# Mutating an antibody Fv against a Streptomyces acyl carrier protein

The binder, an antibody Fv, covers one face of a helix near the target's N-terminus and the acidic loop that follows it, with a short helical turn alongside. The target is an acyl carrier protein from an unclassified Streptomyces. All structures and binding changes described here are computed, not measured in the laboratory.

Target sequence: MNSENALEAITQVIRQLSEEQDQPIDHDTRLNEDLGLDSLSQIEVITSVEKLLSLTVPDDQVAKIRTVGDIVTVVLALSR

Starting design: VH: EVQLQESGPSLVKPSQTLSLTCSVTGDSVTKTSVSWIRKFPGNKLEYMGYINRNGKPYYHPSLKSRISITRDTSKNQHYLQLSSVTTEDTATYYCANLRRGYWGEGTLVTVSA VL: DIVLTQSPATLSVTPGDSVSLSCRASQSVYELLHWYQQKSHESPRLLIKYASTLQSGIPSRFSGSGSGTDFTLSINSVETEDFGMYFCQQSGSFPRTFGGGTKLEIK

Co-folded model of the target and the binder:
Amino acid sequence: MNSENALEAITQVIRQLSEEQDQPIDHDTRLNEDLGLDSLSQIEVITSVEKLLSLTVPDDQVAKIRTVGDIVTVVLALSR
Amino acid sequence: EVQLQESGPSLVKPSQTLSLTCSVTGDSVTKTSVSWIRKFPGNKLEYMGYINRNGKPYYHPSLKSRISITRDTSKNQHYLQLSSVTTEDTATYYCANLRRGYWGEGTLVTVSA
Amino acid sequence: DIVLTQSPATLSVTPGDSVSLSCRASQSVYELLHWYQQKSHESPRLLIKYASTLQSGIPSRFSGSGSGTDFTLSINSVETEDFGMYFCQQSGSFPRTFGGGTKLEIK
């Protein structure tokens, strides 16, 4: 799993869960401020990424996620 | 359930600004994401842009120099402005909530001298 | 922009026939492909979301399949109210794009 593939997978999840969030998405895109995702929706994104990639993100790492790039970083670390 | 209705002039002269209003009614949603789509003669559909629920607009790159999408949450209205129009901008214009699949009735705007 | 190519451009059928409409994307849109019906003088009507999810109030004779770049809308036993235009639309990449449409018409 590389950074590009991780970003594509995460972006697919975001767009599937919220069609309202169809703006350009990159590593610096903030989940709340840019995509308008509240805490519940952010958990849903992370849960769907876990399902898509067959991963389990520890709860303490979930709490630190703020940007799409944060999810990419966690996913890459867990897929090694 | 959300209902959308476009309104505005049906005839606009070249070089003028096309201005349309989308009125949103139904279930009370004070912040609604609205997209603008147009259908050209010949059945081609073009996504023009949208405004997210936080009021930030995003535009199709080919239109970004001429388009403005804004809203007034107190009136539940969204606005499309397209400047410097030509006859190529003649189309039926729709506002929609694409996530929910709700579309307005559409309004034909003809650009003609 | 992701280009969506619909084929055929026109399908002429008799009521009772079963048909399949194709939509091909220029790059993967995963399952983020949606189908609309538009009859003359009407707004587009969402039939299928996310490649295969039938929307509430849409007859079960409609179904969708596919993922990635190749998608199909199927109508089992076409009825007279089904004639009109069908569009695919992707939401996998900004900006959203639409296919050129398939016209379903009576033979």

Binder residues carry H: for the heavy chain or L: for the light chain, and target residues have no prefix. Numbering runs sequentially along each chain and follows no antibody scheme. Each trial is made on the current lead, at first the starting design, and compared with it.

## Trial 1: R to Y at position L:96

This CDR-L3 mutation is predicted to weaken binding. L:R96 forms a salt bridge with D22 and a hydrogen bond to the E19 backbone, whereas the tyrosine variant cannot be placed reliably on the target. A neutral ring is probably a poor substitute for a positive charge against this acidic loop. Arginine stays.

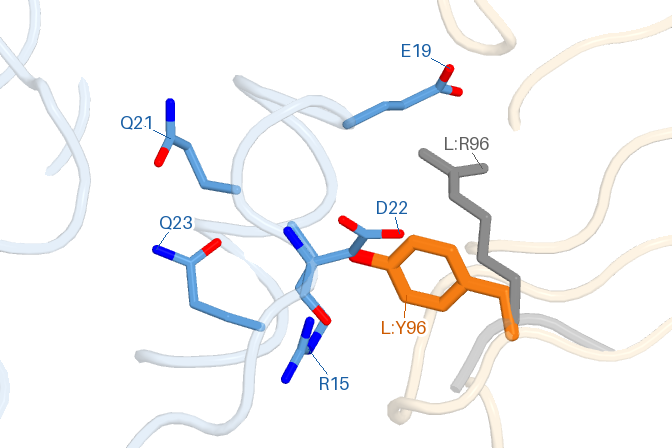
R to Y at position L:96, overlaid on the earlier pose near E19 and D22, with the old side chain gray, the new one orange and target residues blue. These views use one predicted model apiece and draw its polar contacts as dashes; the text follows the consensus of the predictions, so the two can differ.

## Trial 2: R to G at position H:99

With this CDR-H3 mutation, predicted binding is stronger. H:R99 rests against E19 and E20 without forming a salt bridge, and glycine only grazes E19. Hydrogen bonds appear from H:N97 to E20, H:Y50 to the Q23 backbone and H:N54 to the E33 backbone, although H:Y50 stops packing against E20. Removing the side chain may let the surrounding loops settle more favorably. The variant becomes the current lead.

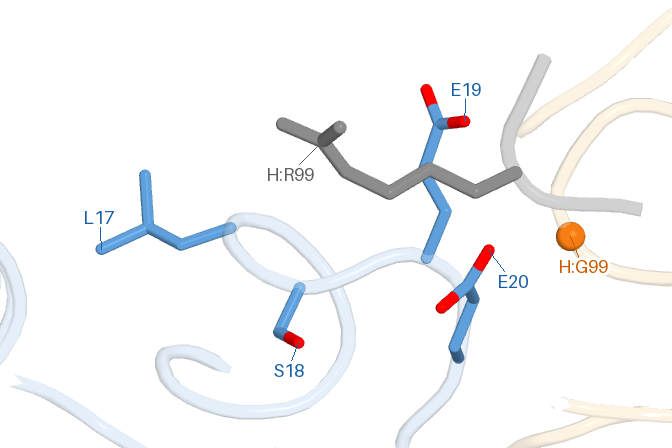
R to G at position H:99, beside target E19 and E20.

## Trial 3: L to V at position L:32

This CDR-L1 variant is expected to be a much weaker binder. L:L32 lies against Q12, R15 and Q16 on the helix, and with valine no dependable complex emerges. Valine is also hydrophobic, but it is shorter and branches closer to the backbone, so it may fail to reach these side chains. Leucine is kept.

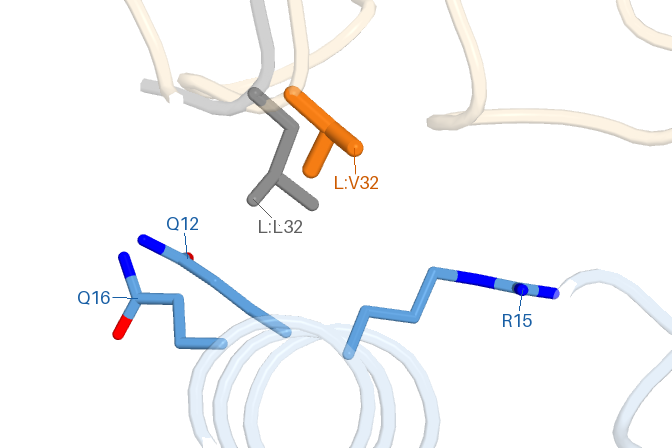
L to V at position L:32, with target Q12, R15 and Q16.

## Trial 4: Y to F at position L:30

Predicted binding is essentially unchanged by this CDR-L1 mutation. Removing the hydroxyl costs a hydrogen bond to E8, while the ring still packs against Q12. That bond seems to contribute little, perhaps because water can satisfy both partners. The current lead stands.

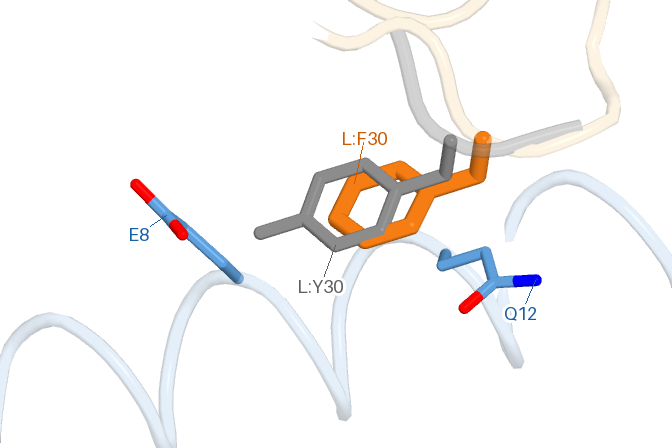
Y to F at position L:30, near target E8 and Q12.

## Trial 5: K to L at position H:56 and L to Y at position H:98

Together, these mutations are predicted to weaken binding greatly. H:K56 in CDR-H2 makes a salt bridge with D34, and H:L98 in CDR-H3 only brushes D22. The variant's binding geometry is uncertain. Lost charge pairing or crowding by tyrosine could be responsible, but the trial cannot separate them. Both mutations are dropped.

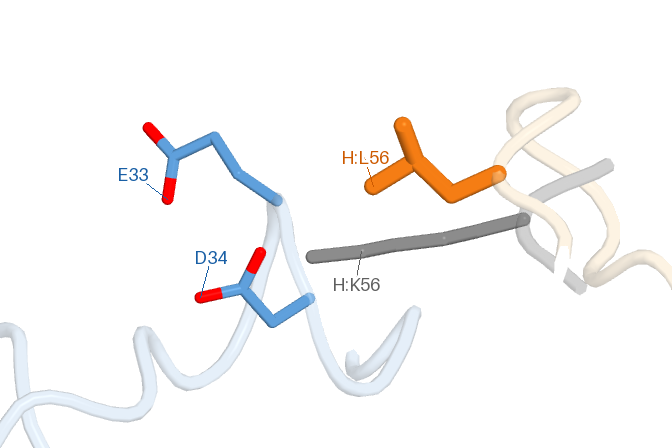
K to L at position H:56, with target E33 and D34.

## Trial 6: R to F at position H:100 and R to N at position L:96

Predicted binding is far weaker for this pair. In the current lead, H:R100 of CDR-H3 forms salt bridges with E19 and E20, and L:R96 pairs with D22. The variant yields no trustworthy model of the complex. Removing both positive charges from the acidic loop is a plausible cause, though each mutation's share is unknown. Both arginines remain.

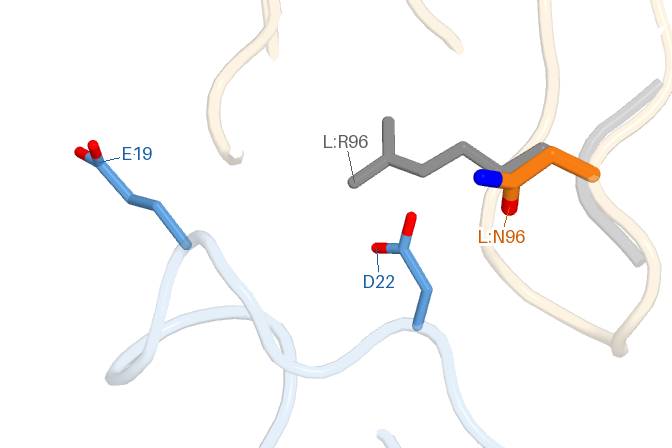
R to N at position L:96, overlaid on the earlier pose beside target E19 and D22.

## Trial 7: L to I at position H:98 and G to L at position H:99

The double mutant is expected to bind much more weakly. H:L98 and H:G99 make only glancing contact with D22 and E19, respectively, yet the variant has no well-defined binding mode. These sparse contacts do not explain the loss. Added bulk at H:99 would fit trial 2, but isoleucine could also distort CDR-H3. Neither mutation is kept.

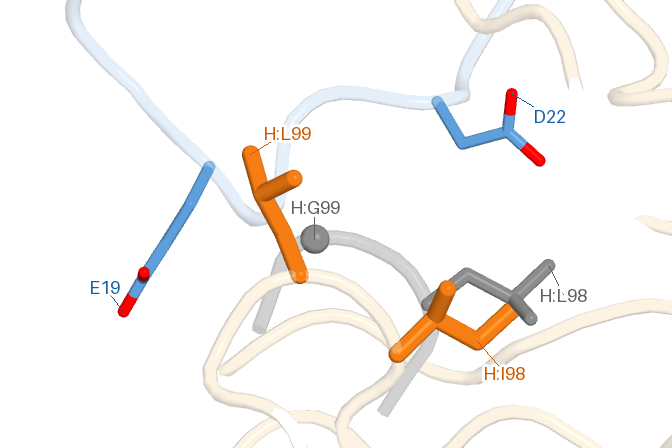
L to I at position H:98 and G to L at position H:99, near target D22 and E19.

## Trial 8: S to Y at position L:93

This CDR-L3 mutation leaves predicted binding about the same. Serine scarcely meets R15, while the longer tyrosine reaches E8 and forms a hydrogen bond. As in trial 4, a bond to E8 appears to be worth little. Serine is retained.

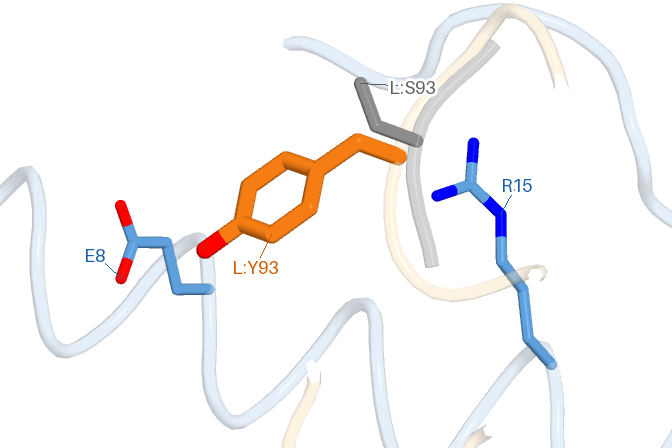
S to Y at position L:93, with target E8 and R15.

## Trial 9: G to N at position H:99 and F to S at position L:94

This combination is predicted to weaken binding sharply. H:G99 sits at the edge of E19, and L:F94 in CDR-L3 lies across D22, Q23 and P24. The variant cannot be positioned with confidence. Serine removes a broad packing surface and asparagine may crowd CDR-H3, so either or both could matter. The current lead is unchanged.

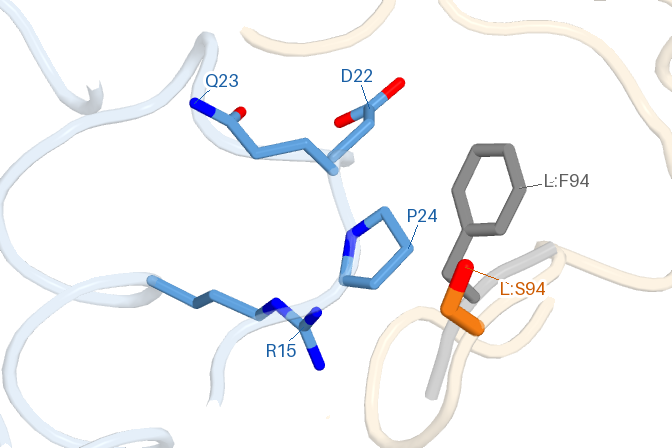
F to S at position L:94, overlaid on the earlier pose near target D22, Q23 and P24.

## Trial 10: R to F at position H:53 and Y to F at position L:30

This variant is expected to be a stronger binder. H:R53 in CDR-H2 forms a salt bridge with E20, whereas phenylalanine packs against D34, L35 and G36, where leucine and the backbone offer a surface suited to a flat, nonpolar ring. L:F30 again keeps Q12 and gives up the bond to E8. That mutation alone made little difference in trial 4, so H:F53 probably supplies the gain.

Around D22, H:S35 adds a hydrogen bond and framework residue H:Y47 adds packing. The bonds from H:S33 to E20 and from H:Y50 to the Q23 backbone disappear. Both mutations enter the current lead.

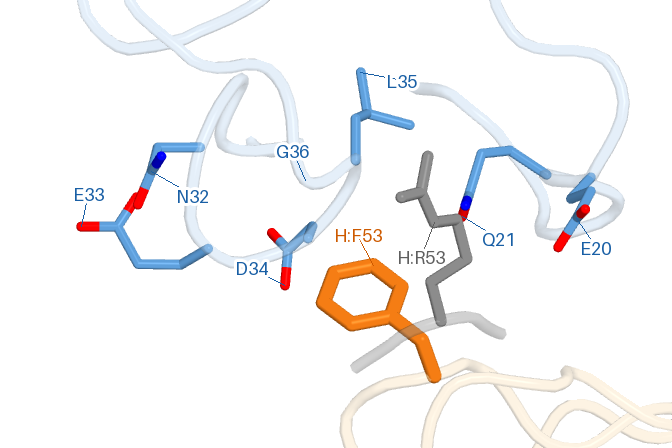
R to F at position H:53, with target E20, D34, L35 and G36.

## Trial 11: F to Y at position H:53

Adding this hydroxyl is predicted to weaken binding. Tyrosine keeps L35 and G36 and bonds to the G36 backbone, but it no longer packs against D34. H:Y47 also loses its packing with D22, while H:Y50 regains its bond to the Q23 backbone. The added hydrogen bonds apparently do not make up for the poorer fit. Phenylalanine stays.

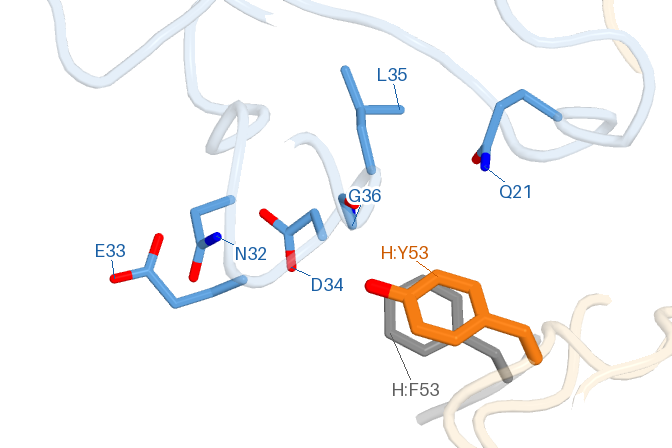
F to Y at position H:53, beside target D34, L35 and G36.

## Trial 12: S to D at position L:93

Predicted binding hardly changes. Aspartate could in principle pair with R15, but like serine it makes only marginal contact. A hydrogen bond from the H:S33 backbone to E20 appears elsewhere, without evident benefit. Together with trial 8, this suggests that L:93 is a tolerant, peripheral position. The mutation is not adopted.

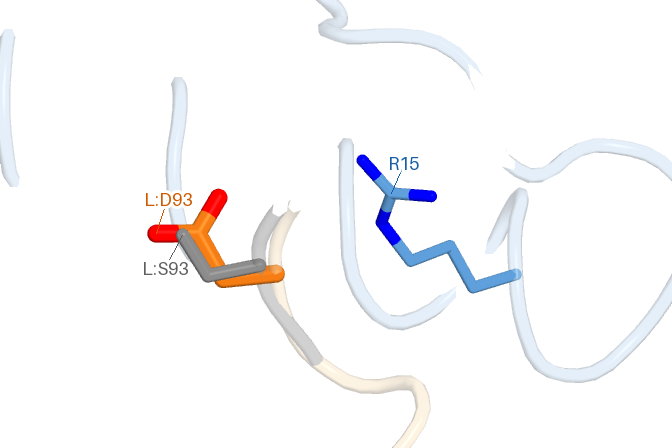
S to D at position L:93, near target R15.

## Trial 13: R to Y at position H:100

The tyrosine variant is expected to be a weaker binder. Both side chains pack against E20, but only arginine forms a salt bridge with it. The hydrogen bond from the L:G92 backbone to R15 is also lost. In keeping with trial 6, an aromatic ring seems less suited than a positive charge to these glutamates. Arginine is kept.

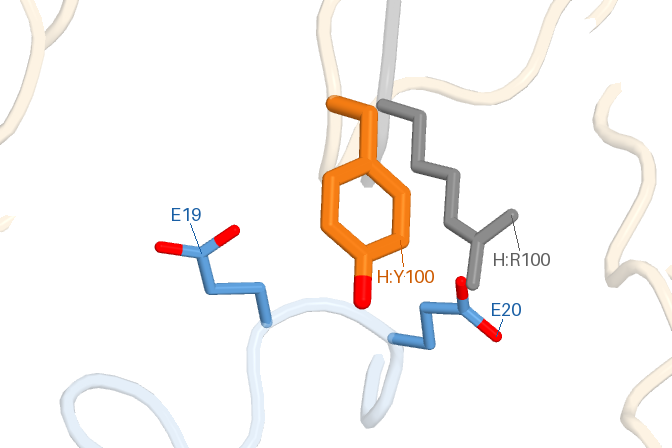
R to Y at position H:100, with target E19 and E20.

## Trial 14: F to V at position L:94

With valine here, predicted binding is weaker. L:F94 covers Q23 and P24, while valine reaches only P24. Hydrogen bonds form from H:S33 to E20 and from H:Y58 to Q23, but H:R100 loses its salt bridge with E20. This stretch of loop probably needs the breadth of a ring, which serine in trial 9 also lacks. Phenylalanine remains.

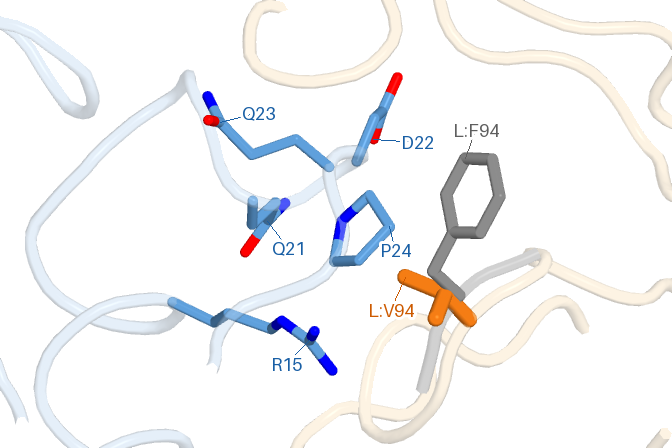
F to V at position L:94, beside target Q23 and P24.

## Trial 15: G to L at position L:92

This CDR-L3 mutation is predicted to strengthen binding greatly. Glycine offers only a backbone hydrogen bond to R15. Leucine preserves it and adds packing against Q12. The L:S91 backbone now bonds to R15 as well, and L:Y50 in CDR-L2 bonds to E19. Leucine probably fills unused space along the helix and may steady a loop that glycine leaves flexible. The variant becomes the current lead.

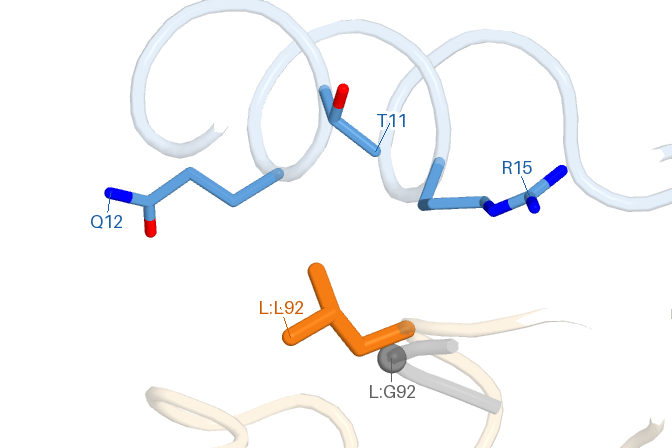
G to L at position L:92, with target T11, Q12 and R15.

## Trial 16: G to R at position H:99

Restoring the starting residue makes predicted binding much weaker. Arginine again lies against E19 and E20, which glycine leaves largely free. Meanwhile H:R100 stops packing against E20, and E19 loses both its salt bridge with framework residue L:K49 and its hydrogen bond with L:Y50. The long side chain appears to displace better partners, so glycine is retained.

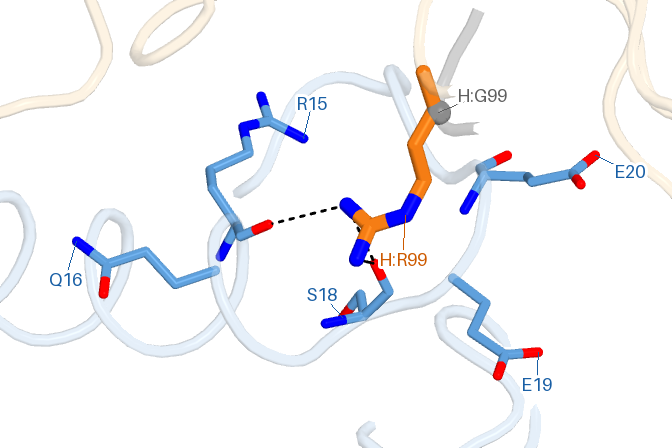
G to R at position H:99, near target E19 and E20.

## The resulting design

The best design overall comes from trial 15. It carries H:F53, H:G99, L:F30 and L:L92. Its interface is modelled with confidence, and it is expected to be a much stronger binder than the starting design.

Final design: VH: EVQLQESGPSLVKPSQTLSLTCSVTGDSVTKTSVSWIRKFPGNKLEYMGYINFNGKPYYHPSLKSRISITRDTSKNQHYLQLSSVTTEDTATYYCANLGRGYWGEGTLVTVSA VL: DIVLTQSPATLSVTPGDSVSLSCRASQSVFELLHWYQQKSHESPRLLIKYASTLQSGIPSRFSGSGSGTDFTLSINSVETEDFGMYFCQQSLSFPRTFGGGTKLEIK

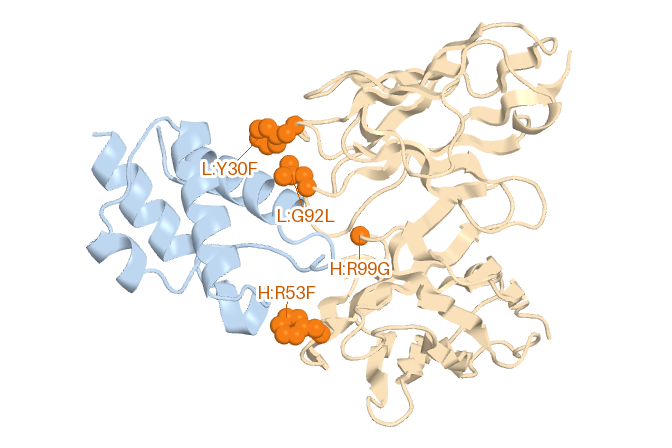
The whole final complex, with the target pale blue, the binder pale orange and side chains that differ from the start shown as orange spheres.

## What this target wants from a binder

Along the helix, the predictions favor hydrophobic side chains with enough reach: leucine at L:32 against Q12, R15 and Q16, and leucine at L:92 against Q12, with the CDR-L3 backbone bonding to R15. Hydrogen bonds to E8 bring no clear gain, and L:93 tolerates quite different residues.

At the acidic loop, they favor well-placed positive charge. L:R96 pairs with D22 and L:K49 with E19. Arginine is also preferred at H:100, although in the final model it only packs against E20. H:Y50 and H:N97 add hydrogen bonds and packing, but were not varied. Position H:99 does best as glycine, since every design with a side chain there fares worse in its comparison.

On either side of this acidic stretch, the predictions favor phenylalanine: L:F94 over Q23 and P24, and H:F53 against D34, L35 and G36. They argue against shrinking L:32 or L:94, replacing L:R96 or H:R100 with aromatic rings, adding a hydroxyl at H:53, and placing arginine at H:99 merely because glutamates lie nearby.